The starting design is an antibody Fv set against zebrafish ribonuclease-like 3, with loops from both its heavy chain (HC) and light chain (LC) meeting the target's helices and neighboring loops. No experiment stands behind these structures or binding outcomes; all are predictions.

Target: QPAEIRRRYEHFLTQHVYGGITEQTCDRVMRQRRITRFPTGNDCKEVNTFIQANGNHVRTVCTGGGTRQTDNRDLYMSNNQFTVITCTLRSGERHPNCRYRGKESSRKIVVACEGEWPTHYEKGVIV

Starting design: VH: QVQLVQSGAEVKKPGASVKVSCKAFGYTFTLGPVHWVRQAPGQGLEWVGWIILYDGDTNYAQKFQGRVTMTRDTSISTAYMELSRLRSDDTAVYYCAREDLGDPGSLIWGQGTMVTVSS VL: DIQMTQSPSSVSASVGDRVTIACRASESVGSALNWYQQRPGKAPQLLIYAAKYLQSGVPSRFSGSGSGTDFTLTINSLQPEDFATYYCQQQGSDTYTFGGGTKLEIK

Folding the sequences together gives this model.
């Protein structure tokens, strides 16, 4: 795969994919992975969603386990539900002093695919 | 594709210190924490602590507070664990481990470093 | 630090048997519970993450269940290669802790 797609895929994994994520681990994971509003700053990110899965499972959404959406982008909605943890900022303004509330839900996920590689998390869909 | 290579075996006397290194290959060193886990012969796994690579912040298991120091040198992609005031019950294989970027949620383990503490 | 109590400490079973291993946390860890397999002389390998999901490449005879404080690893139809020691490990706090291990011996 082209190096630029690999970098976007790896960034997607860092931002949105962690099999060990729970409602109680938002603060730790957001800090350990340095997830901030902007890559070059320390502003706390207000909301971040983690998919409680491994990367190969999420990749299936781009390789037959998802349905292409009708718009003009390469967005795919997963055929199956995933457990996701939504980490919402509760206090703090600057990394590493950001505090989150985690909320678990079951949702179909919508991701952008570049070929077989998810590179962007768009949203979760309640069914 | 990610590989962790640890320094070689050490033999130490009680009261000495040991410093084990863990060099990363094929991976951006500064992403995610490095964990240290030990296993005494015939015994179970024991978590020692973690270090966040980009800022050097650490968290140690209570049992090791005051005796362990974890550091890193990002210029050579290497994490270190130093254990001081060694006792015979510190004899163990010491592993470093870190998150597999391609499969987040699983750990990639180094080969282990045997530290033997004997009088 | 959260204490993890694992039982039994050892079990002897035959090929084809069903084996169940329990793990209890001293306080809730949600679903942040992994199971590792360690064969003699090898580093541990992840079997199950987030209490119930199989790691890639792990046979479907392994399953995990539980949440909060009580967790179970089940091996259906035990195979000769399953001779190993099994550890639970929590990551539901700022610290990580392992259970004491369960040594599985195959007759």

Numbering runs sequentially along each chain. Binder residues and swaps carry HC or LC; unprefixed residues belong to the target.

An arginine-rich target helix forms salt bridges from R31 to HC D57 and from R33 to HC E99, while its R28 hydrogen-bonds to LC Y96 and its Q32 rests against HC P33 and HC I52. HC Y54 reaches R34 and H95. Elsewhere, CDR-H3 meets L13, V17 and N54, and CDR-L2 covers Q52. Each design is compared with the parent sequence, meaning the best so far.

With HC L101F/G102L and LC G92S, predicted affinity decreases. HC F101 lies against E10 and L13, which the leucine only grazed, and HC L102 adds contact with Y9 and a backbone hydrogen bond to G55. LC S92 stays peripheral. However, the HC D57 salt bridge to R31 and the HC Y54 bond to H95 disappear, perhaps outweighing the added packing.

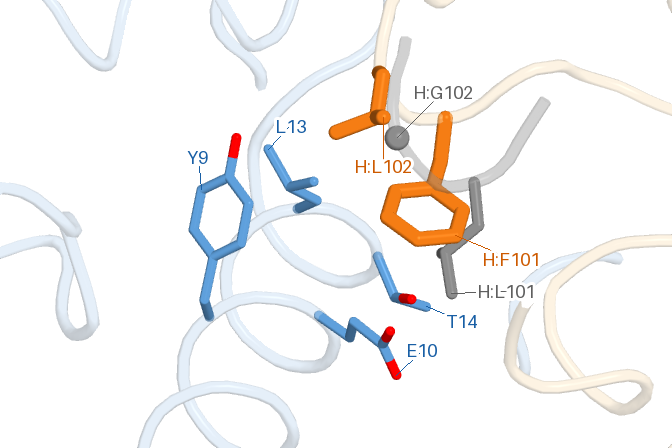
HC L101F/G102L near Y9, E10, L13 and T14, with old side chains gray, new ones orange and target residues blue. Only one of the repeated predictions is pictured each time, with dashes for its possible hydrogen bonds; the text follows the consensus of the predictions, so the two can differ.

HC L31I/I52L/G105S is predicted to boost binding and becomes the parent sequence. Where glycine offered little, HC S105 hydrogen-bonds to the backbones of G19 and A53 and touches N54. HC L52 preserves the contacts with R31 and Q32, while HC I31 just reaches the target. A small hydroxyl satisfying exposed backbone is a plausible explanation, though no swap is tested alone.

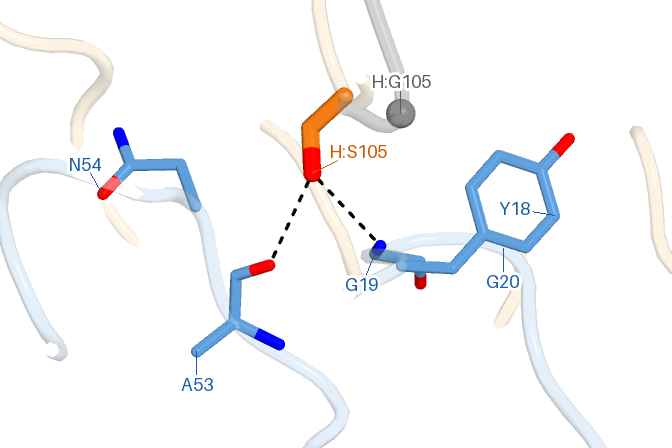
HC G105S beside G19, G20, A53 and N54.

For HC L52Y with LC A50Y/Q55H, predicted affinity is far lower. The replaced residues contacted R31 and Q32, Q52, and N54, respectively. The new tyrosines may crowd the interface, but the binder cannot be placed reliably, so the cause remains uncertain.

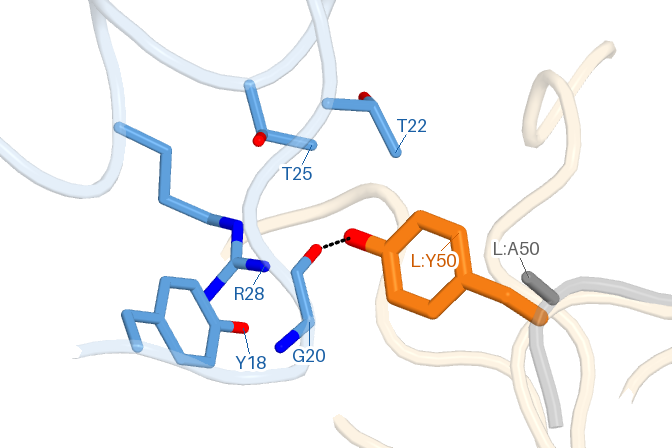
LC A50Y near Y18, G20 and T22, with the old binder overlaid on the new pose.

Combining HC Y54Q/P104Q with LC Y96L is expected to reduce affinity. HC Q54 retains a bond to the R31 backbone but leaves R34, and HC Q104 trades L13 for V17, Y18 and R33. LC L96 loses the tyrosine's hydrogen bonds to Y18 and R28, which a leucine side chain cannot make. That loss may contribute, as may the broken HC E99 salt bridge to R33.

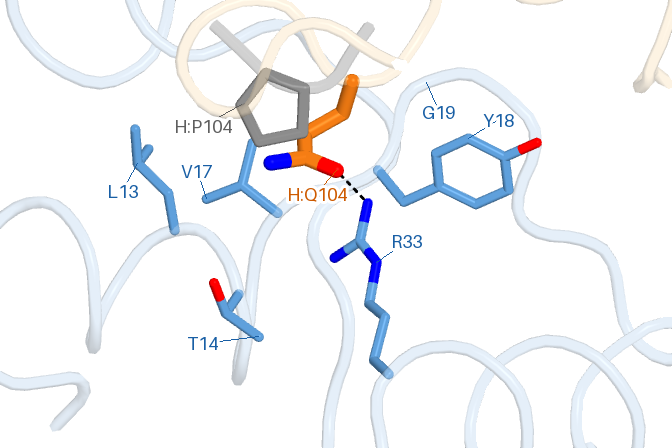
HC P104Q among L13, V17, Y18 and R33.

The single swap LC Y53L leaves predicted affinity about the same. Leucine lies against Q52, whereas the parent's tyrosine touched H57. HC L101 gains contact with L13 and T14 while HC S105 loses its bonds to G19 and A53, possibly an even trade. The parent sequence stays.

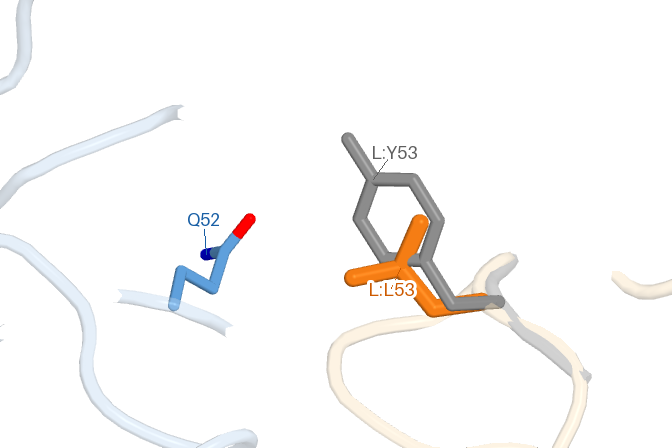
LC Y53L beside Q52, with the old binder overlaid on the new pose.

HC Y54F/D103N with LC Y96E scores roughly level with the parent sequence and is not kept. HC F54 still touches R34 but lacks the hydroxyl for the R31 backbone, and HC N103 exchanges a bond to G55 for contact with N54. LC E96 replaces the tyrosine's hydrogen bonds with a salt bridge to R28, suggesting that this arginine accepts different polar partners.

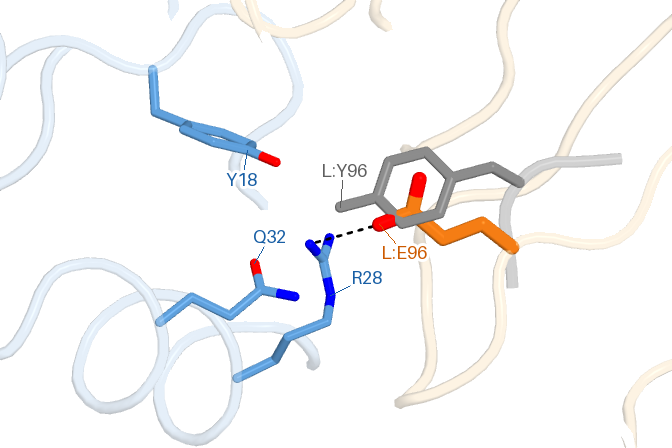
LC Y96E near Y18, R28 and Q32.

When HC G102L joins LC Y53L/G92S, predicted affinity increases slightly, and all three are carried forward. HC L102 settles against Y9, which glycine only brushed, and bonds backbone to backbone with G55. LC L53 takes up Q52 in place of H57, while LC S92 remains marginal. Two of these swaps fared worse alongside HC L101F, casting suspicion on that phenylalanine, although the backgrounds differ.

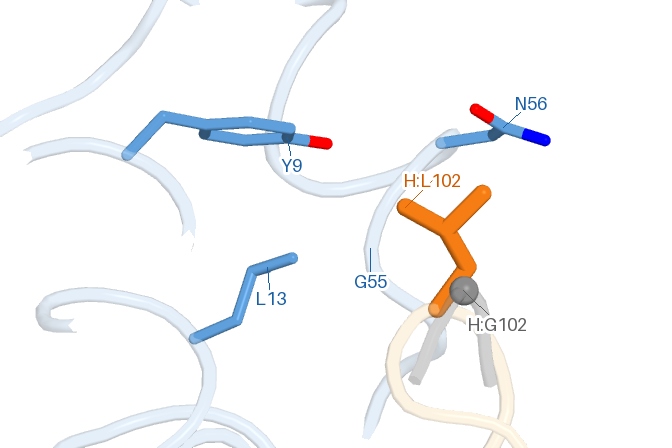
HC G102L near Y9, L13 and G55, with the old binder overlaid on the new pose.

LC Q91V alone is expected to enhance affinity slightly, and it enters the parent sequence. Valine gives up the glutamine's side-chain hydrogen bonds to Y18 and R28 but keeps the backbone bond to R28. HC E99 now touches and hydrogen-bonds to Y18, and HC Y54 bonds to H95. The smaller side chain may free Y18 for a different partner, so removing a hydrogen bond need not be costly.

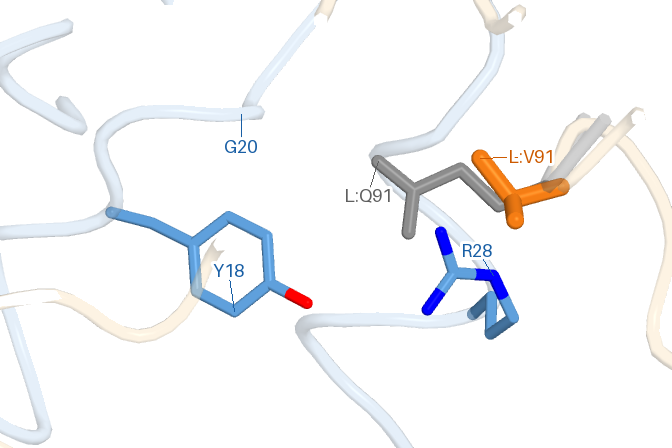
LC Q91V beside Y18, G20 and R28.

Predicted affinity for HC P33V/L52V with LC V29I is much lower. HC V33 still meets Q32, but the shorter HC V52 hardly reaches it, and LC I29 loses a faint contact with Q24. HC W50 also leaves Q32, and HC E99 leaves Y18. Looser packing around Q32 may explain part of the drop.

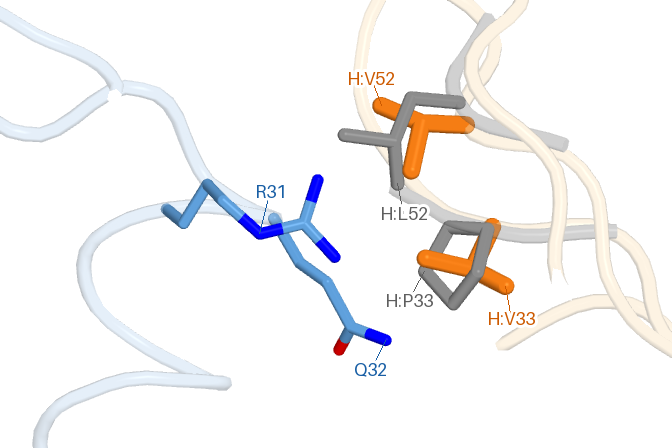
HC P33V/L52V next to R31 and Q32.

HC G32A/L101P with LC L53Y scores below the parent sequence. HC A32 only skims Q32, as glycine did, and HC P101 keeps E10 but loses L13. LC Y53 adds hydrogen bonds to Q52 and T83, yet HC Y54 loses those to R31 and H95. Proline may cover the hydrophobic L13 poorly while also constraining the loop.

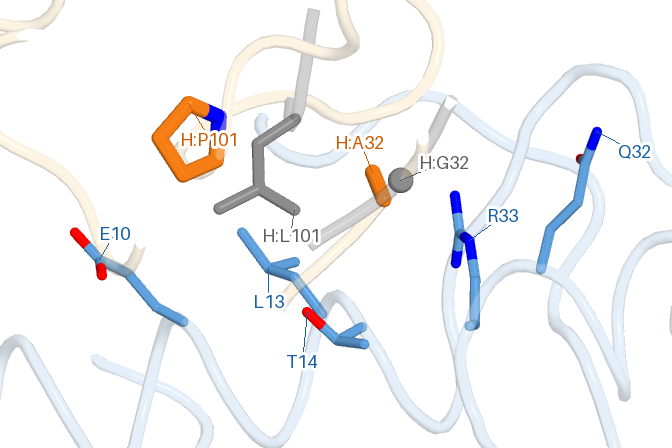
HC G32A/L101P near E10, L13, Q32 and R33.

Together, HC P104Y and LC G30T/A50L are predicted to diminish binding. Each larger residue touches more: HC Y104 extends beyond Y18 to L13, T14 and R33, LC T30 meets Q24, and LC L50 meets G20 and Q52. Meanwhile HC E99 releases Y18 and HC W50 releases Q32, so the bulk may displace more useful interactions.

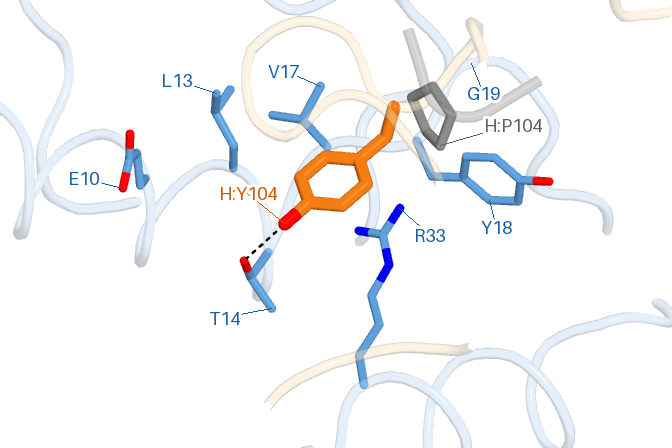
HC P104Y among L13, T14, Y18 and R33.

With HC Y54E and LC L53Y/D94E, predicted affinity is lower. HC E54 forms a salt bridge to R34 but forfeits the tyrosine's packing there and its bonds to H95 and the R31 backbone. LC E94 preserves a salt bridge to R31, and LC Y53 adds a bond to Q52. An added charge may not repay the lost ring and the separation of HC E99 from Y18.

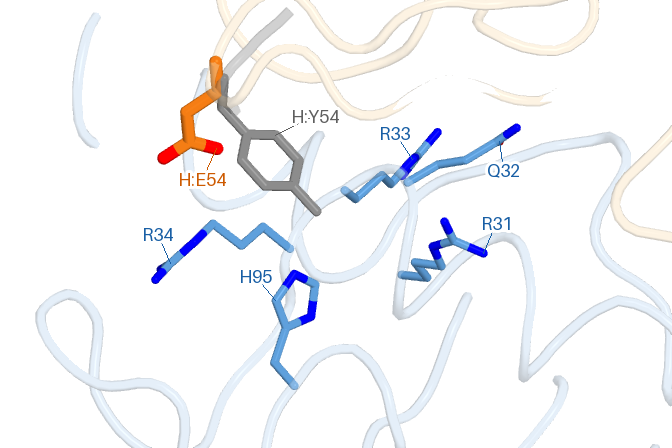
HC Y54E near R31, R34 and H95.

The design carrying HC D57E/L101I/L102G scores below the parent sequence. HC E57 still pairs with R31, HC I101 still touches E10 and L13, and HC G102 keeps the backbone bond to G55, losing only its packing there. These local changes explain little. The cost may lie elsewhere, in the bonds lost from HC Y54 to R31 and H95 and from HC E99 to Y18.

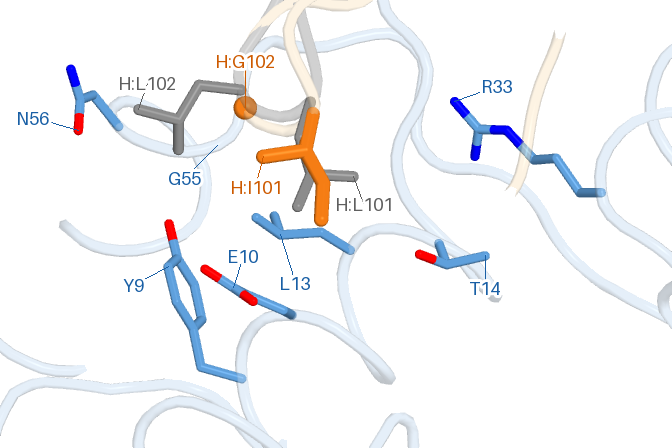
HC L101I/L102G near Y9, E10, L13 and G55.

HC P33Y/L101S with LC V91Q is expected to reduce affinity sharply. HC Y33 reaches R28 as well as Q32, HC S101 nearly loses E10 and L13, and LC Q91 regains its bond to Y18. The whole binder shifts, taking HC W50 and HC L52 off Q32. Crowding by the tyrosine and loss of the leucine's hydrophobic surface could both contribute.

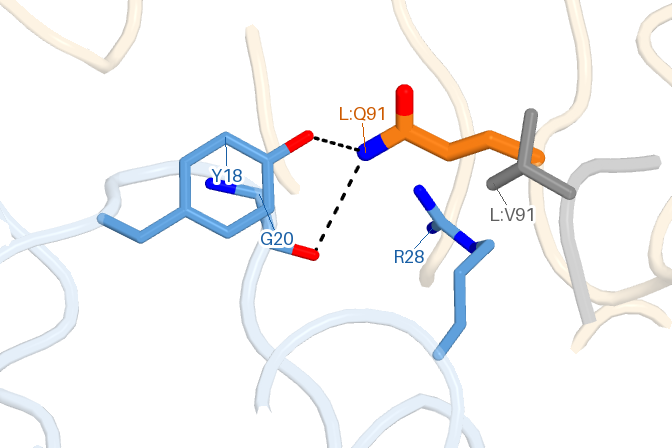
LC V91Q beside Y18, G20 and R28.

When HC N59W is paired with LC G30S/L53Y, predicted affinity decreases. HC W59 finds no lasting partner where asparagine grazed R31. LC S30 gains a hydrogen bond to Q24, and LC Y53 leaves Q52 to bond with T83. These gains seem insufficient as HC W50 again parts from Q32 and HC E99 from Y18.

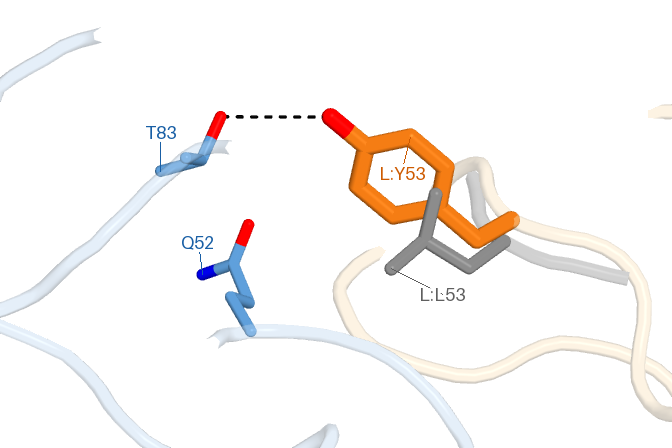
LC L53Y near Q52 and T83, with the old binder overlaid on the new pose.

The best design overall carries HC L31I/I52L/G102L/G105S and LC Y53L/Q91V/G92S, and its predicted affinity is far higher than that of the starting design.

Final design: VH: QVQLVQSGAEVKKPGASVKVSCKAFGYTFTIGPVHWVRQAPGQGLEWVGWILLYDGDTNYAQKFQGRVTMTRDTSISTAYMELSRLRSDDTAVYYCAREDLLDPSSLIWGQGTMVTVSS VL: DIQMTQSPSSVSASVGDRVTIACRASESVGSALNWYQQRPGKAPQLLIYAAKLLQSGVPSRFSGSGSGTDFTLTINSLQPEDFATYYCQQVSSDTYTFGGGTKLEIK

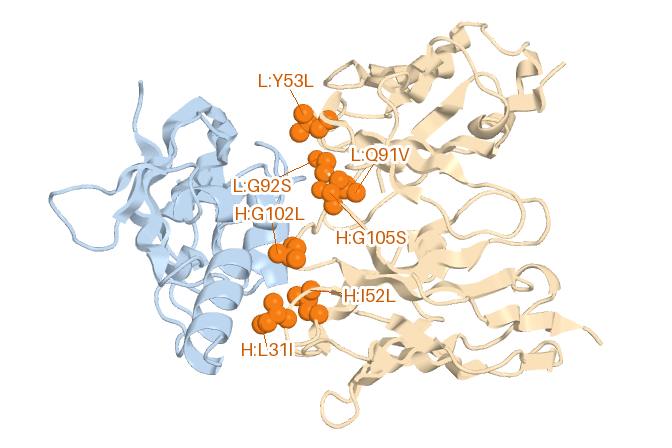
The final complex, with the target pale blue, the binder pale orange and side chains that differ from the start as orange spheres.

Against this target, the predictions favor polar partners for the arginines and close packing around Q32. HC D57 and LC D94 supply negative charge for R31, and LC Y96 hydrogen-bonds to R28, where glutamate also appears tolerated. HC P33, HC W50 and HC L52 surround Q32, while an aromatic ring at HC 54 lies against R34.

On the neighboring surface, they favor leucine at HC 101 against E10 and L13, at HC 102 against G55, and at LC 53 against Q52, although that last swap is neutral alone. A small hydroxyl at HC 105 suits the loop backbone, ending up bonded to G20. Valine at LC 91, the only gain isolated by a single swap, goes with HC E99 engaging Y18 beside the compact HC P104.

The predictions disfavor designs that replace HC P33 or HC L101, put tyrosine or valine at HC 52, enlarge HC P104, or leave LC 96 without a polar group. These warnings come from combined swaps, but they suggest that a new contact is seldom worth disturbing those at Q32, R31 and Y18.